# Nanobody variants against MJ0173

The target is the putative transcriptional regulatory protein MJ0173 from Methanocaldococcus jannaschii.

Target sequence: MVEDSFLTDTQIKVLKLRKKGLTQEEIAKMLGTSRANISMIEKRAKENIKKAYNTIKIYNRIMAPLSIEIEEGTDVLEIPDIVFKKADEEGIKVKYNTLELIELIKENASEFIEKRTVKKKFKIYILENGDLDVGGS

Starting nanobody, numbered sequentially along the chain: EVQLLESGGGEVQPGGSLRLSCAASGFTFSEVLDSWYRQAPGKQREWVSVITQSGSTHYAESVKGRFTISRDNAKNTLYLQMSSLRAEDTAVYYCAKYKFDDDLNYEPYWGQGTLVTVKP

Predicted complex (target, then binder):
Amino acid sequence: MVEDSFLTDTQIKVLKLRKKGLTQEEIAKMLGTSRANISMIEKRAKENIKKAYNTIKIYNRIMAPLSIEIEEGTDVLEIPDIVFKKADEEGIKVKYNTLELIELIKENASEFIEKRTVKKKFKIYILENGDLDVGGS
Amino acid sequence: EVQLLESGGGEVQPGGSLRLSCAASGFTFSEVLDSWYRQAPGKQREWVSVITQSGSTHYAESVKGRFTISRDNAKNTLYLQMSSLRAEDTAVYYCAKYKFDDDLNYEPYWGQGTLVTVKP
Repeated sequence: MVEDSFLTDTQIKVLKLRKKGLTQEEIAKMLGTSRANISMIEKRAKENIKKAYNTIKIYNRIMAPLSIEIEEGTDVLEIPDIVFKKADEEGIKVKYNTLELIELIKENASEFIEKRTVKKKFKIYILENGDLDVGGS
Repeated sequence: EVQLLESGGGEVQPGGSLRLSCAASGFTFSEVLDSWYRQAPGKQREWVSVITQSGSTHYAESVKGRFTISRDNAKNTLYLQMSSLRAEDTAVYYCAKYKFDDDLNYEPYWGQGTLVTVKP
């Protein structure tokens, strides 16, 4: 039974067939429609998936028990200490060790960082499950 | 050229204590993370503890409250004080040092390990 979602039954069917390796042309023949229609259905499905993912990110940031503003000038290597101290105050177990936090910041906050220094302030959201998300102010 | 040598391992009874040391040579103490890892037989190497350049310490949940990491910069030595030891702490313990460059790339350095055995 398919759960209520933003994907239509047809979108789900097209995605399953693509995963099996069928081309859009092959799917069009199977479903009695044009390749262009299958292309449009697949595009809409991917847009719905992206929007759903972004919706969850926004919701998680809103509901996060903690957010931490990282000020301009902060040494990136000191950010994990800031995160751990705040998480400890709230009794939240962060999912990452120090090295993993630095890698996450390097990968997800690069636009806010120059070299090892924060050039533009940003926020770190600490989720209830100990996961982290990075966003602009 | 960088060399890390762990010591202080051995056999201990449950509830006992050990102090591990990691002597470093060929390494400067600028901008590094000093860590302990462990690997039990048949398991993946797991992180145990870290001390940052600023001296902040953090621990894996399984050892929090029982283990204490410390560093003596004058002796270029990292320590792990282990107390209330349990059978599940039996493992080879490794020290690791990470030096970050200005682009947040890093090079890890590992010791050869020291065996800690907590008798059942």

Every structure and binding outcome described here is a computational prediction, and none has been measured.

## Glu31Asn, Leu33Phe and Gln53Ile

In the binder's CDR1, Glu31 forms a salt bridge with target Arg116 and Leu33 rests against target Thr98. Gln53, in CDR2, has no consistent partner. With all three swapped, the variant is predicted to bind more tightly and becomes the best design so far.

Phe33 spans target Leu77, Thr98 and Ile102, and Ile53 also meets Leu77, while Asn31 only grazes Arg116. Target Asp81 now hydrogen bonds to binder Thr52 and Ser54 instead of Ser56. Better coverage of the hydrophobic surface probably outweighs the lost salt bridge, though this variant cannot separate the swaps.

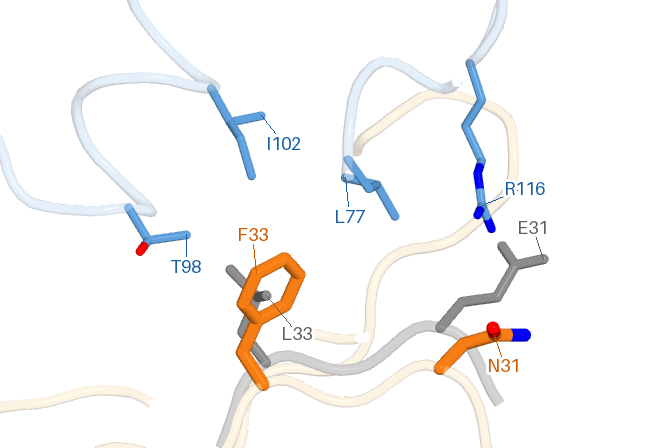
Leu33Phe and Glu31Asn, with old side chains in gray, new ones in orange, and target Leu77, Thr98, Ile102 and Arg116 in blue. Each close-up shows one of several predicted models, with close polar atoms joined by dashes; the text follows the consensus of the predictions, so the two can differ.

## Leu104Met

Binder Leu104, in CDR3, lies against target Val76, Leu77, Lys106 and Arg116, and its backbone hydrogen bonds to Lys106. Methionine leaves predicted affinity about the same and is not kept. It makes the same contacts, which suggests that either flexible hydrophobic side chain can fill this site.

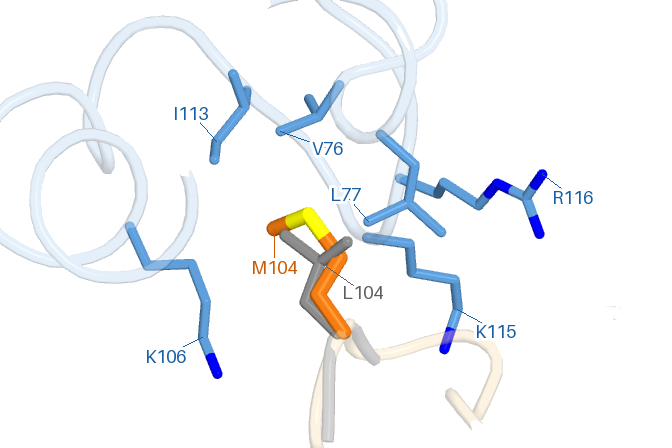
Leu104Met among target Val76, Leu77, Lys106 and Arg116.

## Phe29Gly, Asn31Glu and Ile53Gln

This variant removes the ring of binder Phe29, which has no regular target contact, and restores two starting residues. These replace Asn31, at the edge of target Arg116, and Ile53, on target Leu77. It is predicted to bind about as well, so the best design so far stands.

Glu31 regains its salt bridge to target Arg116, and Gln53 hydrogen bonds to target Glu78. The result points to Phe33 as the main source of the earlier gain, although the extra swap at position 29 leaves some doubt.

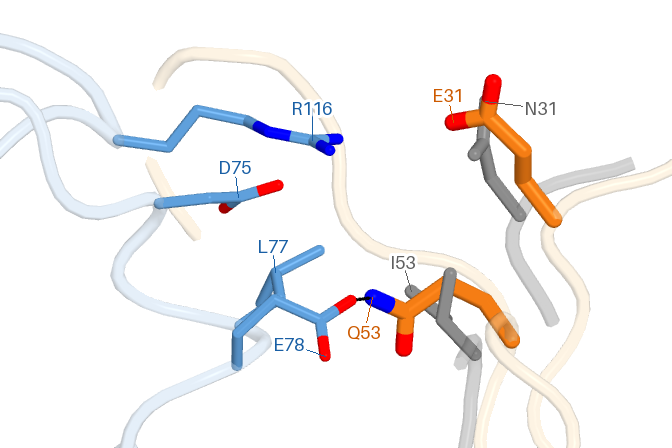
Ile53Gln and Asn31Glu with target Asp75, Leu77, Glu78 and Arg116.

## Phe33Ser, His58Val and Phe100Thr

Binder Phe33 and the CDR3 residue Phe100 together cover target Leu77, Thr98, Leu99 and Ile102. His58, in CDR2, touches target Phe84 and hydrogen bonds to target Asp81. Swapping all three is expected to reduce affinity greatly, and the variant is dropped.

The binder cannot be placed reliably on the target, so there are no new contacts to interpret. The smaller side chains probably leave too much hydrophobic surface uncovered, but their separate effects are unknown.

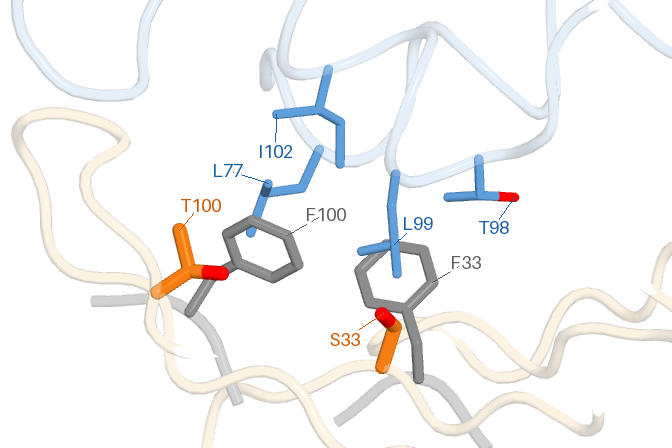
Phe100Thr and Phe33Ser with target Leu77, Thr98, Leu99 and Ile102.

## Asp102Gln

In CDR3, binder Asp102 hydrogen bonds to target Arg116, backbone to backbone. Predicted binding is essentially unchanged with glutamine, and aspartate stays. Gln102 makes the same bond, so the main chain seems to matter more here than the side chain's charge.

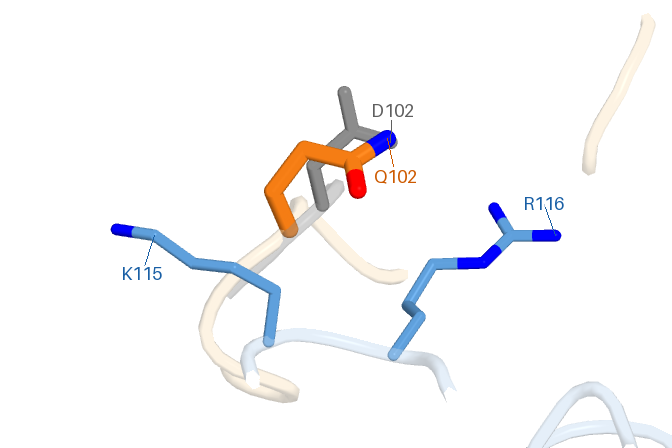
Asp102Gln beside target Lys115 and Arg116.

## Phe33Trp

This swap enlarges the binder ring that sits on target Leu77, Thr98 and Ile102. The variant is predicted to bind neither better nor worse, and Phe33 is retained. Tryptophan additionally reaches target Pro80 and Leu99, but binder Phe100 loses touch with target Ile102. The two rings may compete for the same surface, offsetting the added reach.

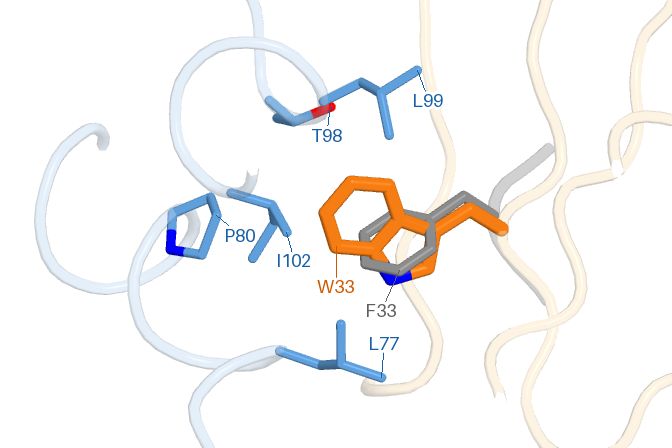
Phe33Trp with target Leu77, Pro80, Thr98, Leu99 and Ile102.

## Phe100Ile, Asp102Gln and Tyr106Trp

These swaps all fall in the binder's CDR3, where Phe100 covers target Leu77, Leu99 and Ile102, Asp102 bonds to the backbone of target Arg116, and Tyr106 leans on target Leu99. The combination is predicted to bind more weakly and is set aside.

Ile100 reaches only target Leu77, and Trp106 leaves target Leu99 for a hydrogen bond to target Glu103. Gln102 keeps the backbone bond and is neutral on its own, so reduced hydrophobic contact at position 100, 106 or both is the likely cause.

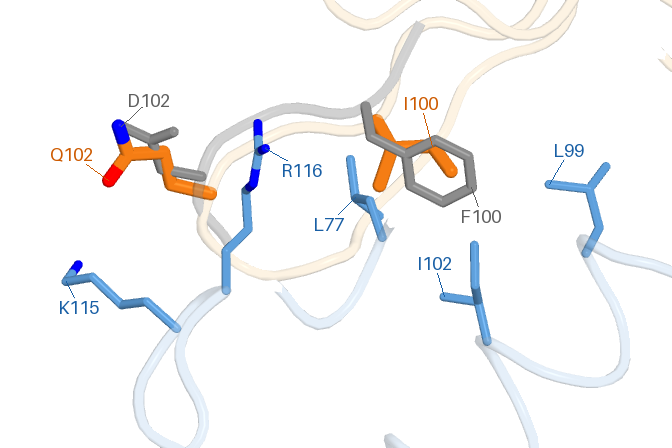
Phe100Ile and Asp102Gln with target Leu77, Leu99, Ile102, Lys115 and Arg116.

## Phe33His, Phe100Trp and Tyr106Ile

Binder Phe33, Phe100 and Tyr106 share the patch formed by target Leu77, Thr98, Leu99 and Ile102. With these replacements the nanobody is predicted to bind worse, and none is carried forward.

Trp100 and Ile106 keep the partners of the residues they replace, whereas His33 hardly reaches the patch. The smaller, more polar histidine is therefore a plausible cause, though its effect is not isolated.

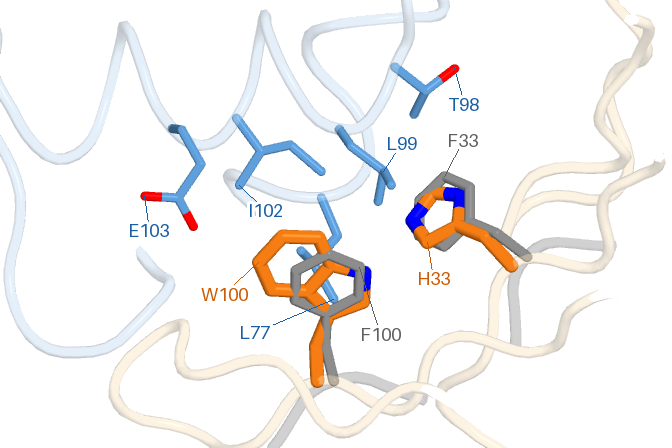
Phe100Trp and Phe33His with target Leu77, Thr98, Leu99 and Ile102.

## Ser30Gly

Binder Ser30, in CDR1, makes no lasting contact with the target. Removing its side chain is expected to have little effect on affinity, and serine stays. Gly30 has no partner either, consistent with a position outside the binding surface.

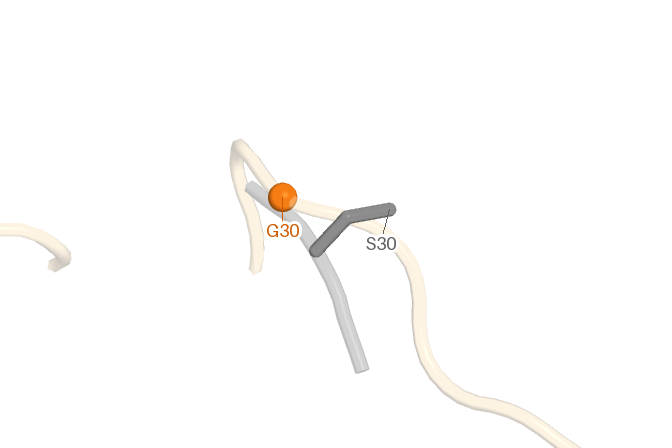
Ser30Gly, with no target residue near enough to be drawn.

## His58Leu

Binder His58 hydrogen bonds to target Asp81 and lies against target Phe84. The leucine variant is predicted to bind about as tightly and is not adopted. Leu58 keeps the Phe84 contact but cannot make the hydrogen bond, while binder Ser56 picks one up with Asp81. The histidine's polar contact thus appears replaceable.

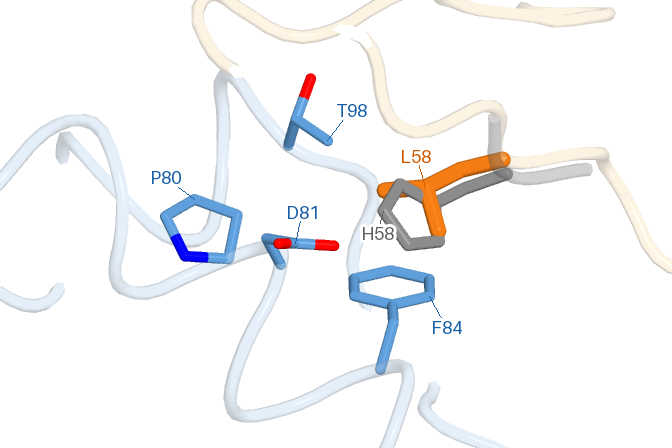
His58Leu near target Pro80, Asp81, Phe84 and Thr98.

## Ser54Trp

In CDR2, binder Ser54 donates a hydrogen bond to target Asp81. Tryptophan makes no clear difference to predicted affinity, so serine remains. The new ring spreads over target Asp75, Leu77 and Glu78, but binder Thr52 loses target Asp81 and binder Phe33 loses target Ile102. These changes may cancel, and a largely acidic surface probably offers an aromatic ring little reward.

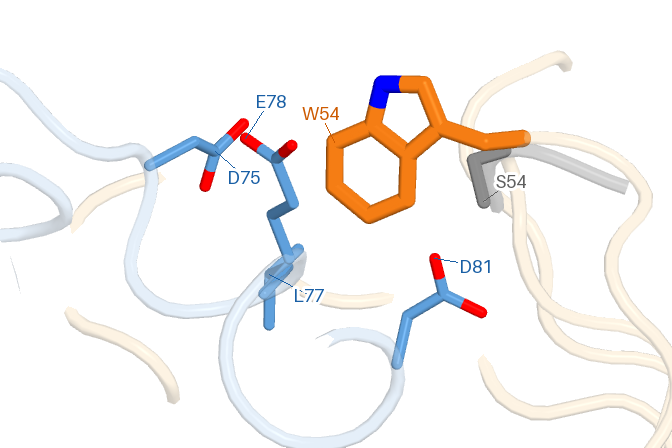
Ser54Trp with target Asp75, Leu77, Glu78 and Asp81.

## Ile53Thr

A smaller, more polar residue replaces binder Ile53, which rests on target Leu77. Affinity is expected to stay about level, and the swap is not kept. Thr53 only brushes Leu77, while binder Val50 and His58 gain contact with target Thr98. The isoleucine contact seems to be minor or easily offset.

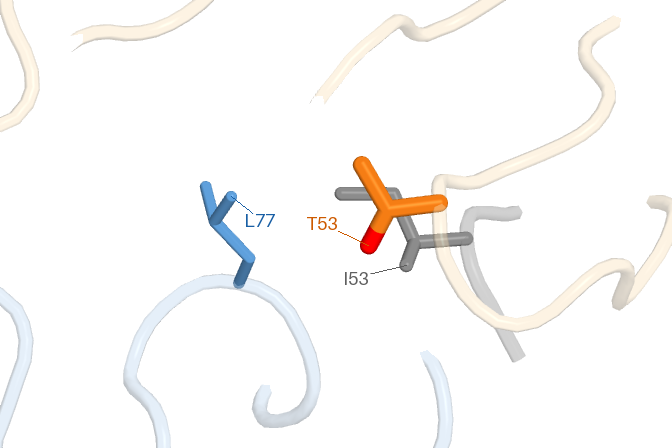
Ile53Thr beside target Leu77.

## Phe100Glu

This swap puts a negative charge in place of binder Phe100, the ring over target Leu77, Leu99 and Ile102. It is expected to reduce affinity, so phenylalanine stays.

Glu100 abandons those residues for a salt bridge with target Arg116. A carboxylate is poorly suited to a hydrophobic patch, and the ion pair apparently does not repay the lost packing. As a single swap, this ties a predicted loss directly to position 100.

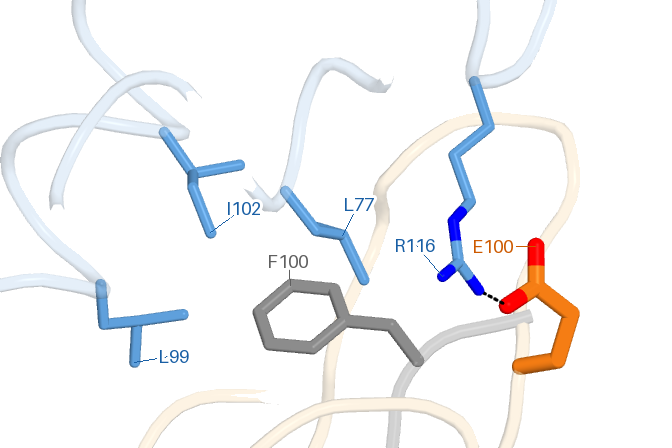
Phe100Glu with target Leu77, Leu99, Ile102 and Arg116.

## Ser56Gly

Binder Ser56, in CDR2, makes only marginal contact with target Asp81. With glycine there, the variant is predicted to bind better and takes over as the best design so far.

Gly56 is just as peripheral to Asp81. Binder Val50 gains contact with target Thr98, and binder Ser54 loses its bond to target Asp81. These shifts do not clearly explain the gain, although glycine may let the loop adopt a more comfortable backbone shape.

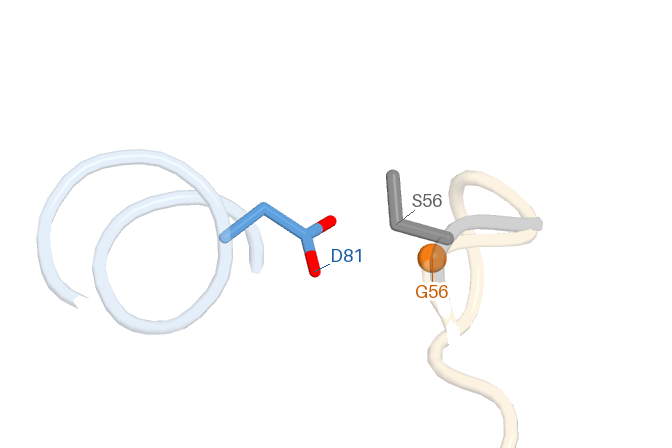
Ser56Gly beside target Asp81.

## Asn31Ile, Thr52Asn and Tyr106Phe

In the design carrying Gly56, binder Asn31 hydrogen bonds to target Arg116, Thr52 touches and bonds to target Asp81, and Tyr106 sits on target Leu99. The triple variant is predicted to bind similarly and is not carried forward.

Ile31 has no stable partner, Asn52 turns to target Thr98, and Phe106 stays on target Leu99. The backbone of binder Gly56 now bonds to target Asp81, which may compensate for the change at position 52.

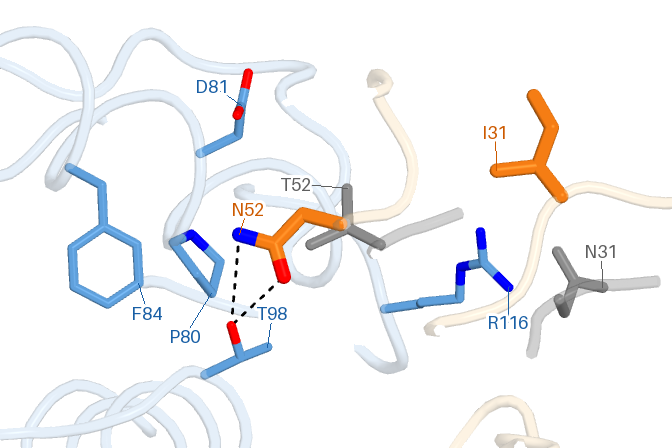
Thr52Asn and Asn31Ile with target Asp81, Thr98 and Arg116.

## Ile53Leu

This swap moves the branch point of the binder side chain that meets target Leu77. Predicted affinity holds roughly steady, and Ile53 is retained. Leucine reaches the same target residue, so the exact shape at this position seems unimportant.

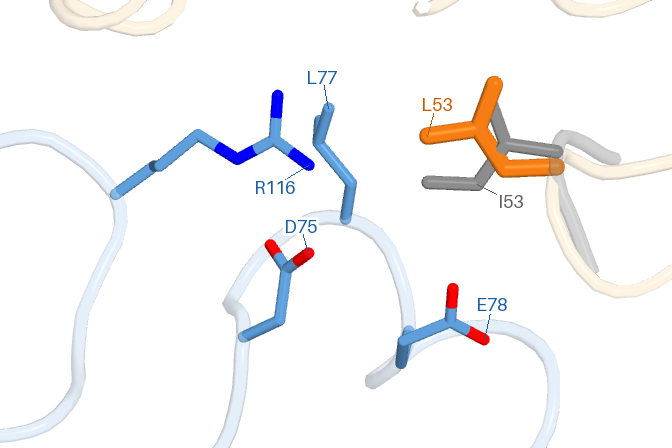
Ile53Leu with target Asp75, Leu77, Glu78 and Arg116.

## Thr52Leu

Binder Thr52, in CDR2, lies against target Asp81 and hydrogen bonds to it. Leucine is expected neither to enhance nor to reduce affinity appreciably, so threonine stays. Leu52 gives up the bond but touches both Asp81 and Thr98 on the target, perhaps an even trade of polar contact for packing.

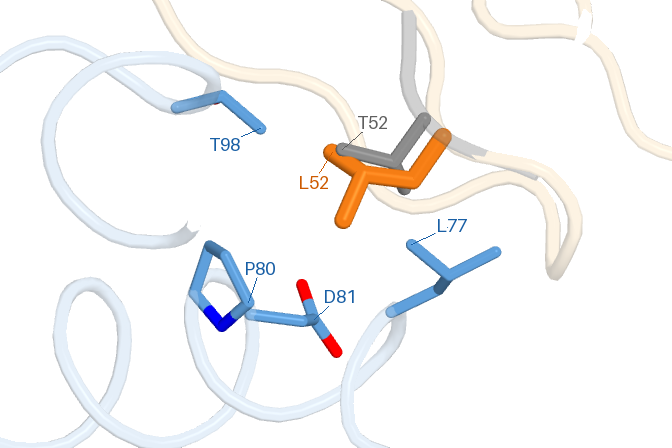
Thr52Leu with target Leu77, Pro80, Asp81 and Thr98.

## Ile53Thr alongside Gly56

Threonine again replaces binder Ile53 on target Leu77, now with Gly56 present. This variant too is predicted to bind about as well as the best design so far, which keeps isoleucine. Thr53 scarcely reaches Leu77, and binder Ser54 regains its bond to target Asp81. Position 53 appears tolerant in both backgrounds.

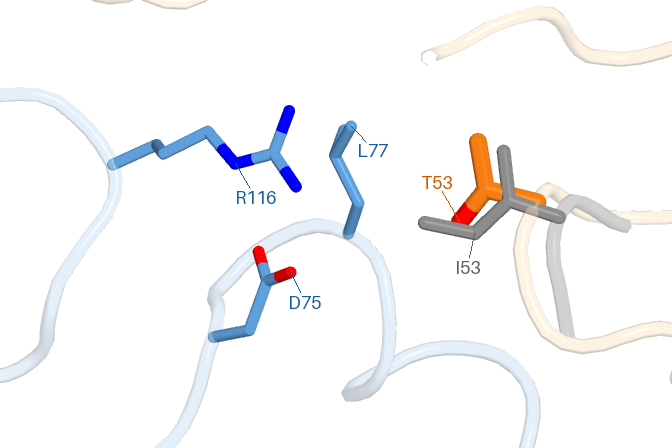
Ile53Thr with target Asp75, Leu77 and Arg116.

## Tyr98Ile

Binder Tyr98, in CDR3, rests against target Leu99. The swap to isoleucine is expected to enhance affinity, and it joins the best design so far. Ile98 touches the same residue and no other contact changes, so the contacts alone do not explain the result. A compact aliphatic side chain may simply fit against the leucine more easily.

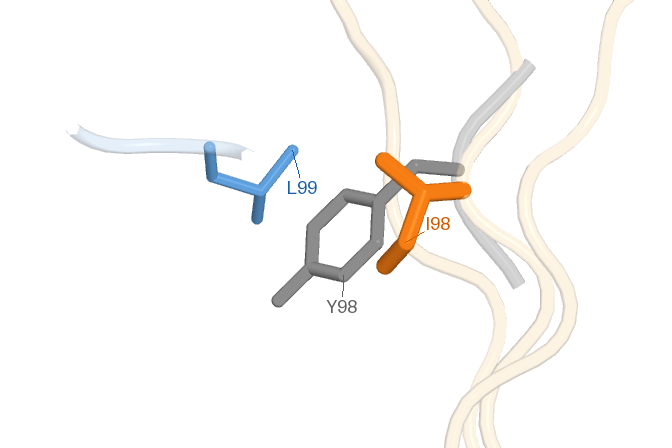
Tyr98Ile beside target Leu99.

## Glu31Asn, Leu33Phe, Gln53Ile, Ser56Gly and Tyr98Ile together

The best design overall carries these five swaps. It is predicted to bind much more tightly than the starting nanobody, with moderate confidence in the modelled interface.

Final sequence: EVQLLESGGGEVQPGGSLRLSCAASGFTFSNVFDSWYRQAPGKQREWVSVITISGGTHYAESVKGRFTISRDNAKNTLYLQMSSLRAEDTAVYYCAKIKFDDDLNYEPYWGQGTLVTVKP

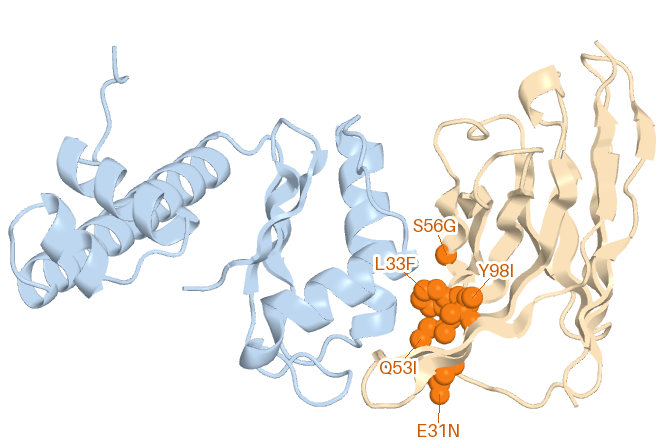
The whole final complex, with the target in pale blue, the binder in pale orange and the side chains that differ from the start as orange spheres.

## What this target wants from a binder

The predictions favor hydrophobic cover for the helical patch made of target Leu77, Thr98, Leu99 and Ile102. Binder positions 33 and 100 supply it with phenylalanines, and tryptophan does about as well at 33. Nearby, isoleucine is preferred to tyrosine at 98, either leucine or methionine suits 104, and Tyr106 adds cover for target Leu99. In CDR2, glycine is favored over serine at 56.

Polar contacts surround this core. Binder Thr52 and His58 bond to target Asp81, although either can become leucine at little predicted cost. The backbone of binder residue 102 pairs with target Arg116, while binder Asp103 and Asn105, neither of which is varied, meet target Lys115 and Lys106. Binder positions 30, 31, 53 and 54 tolerate the alternatives tried.

The predictions argue against an acidic residue at binder position 100, even when it gains a salt bridge, and against combinations that put smaller or more polar side chains at 33 or 100. Extra bulk at 33 or 54 reaches more of the target but brings no predicted gain.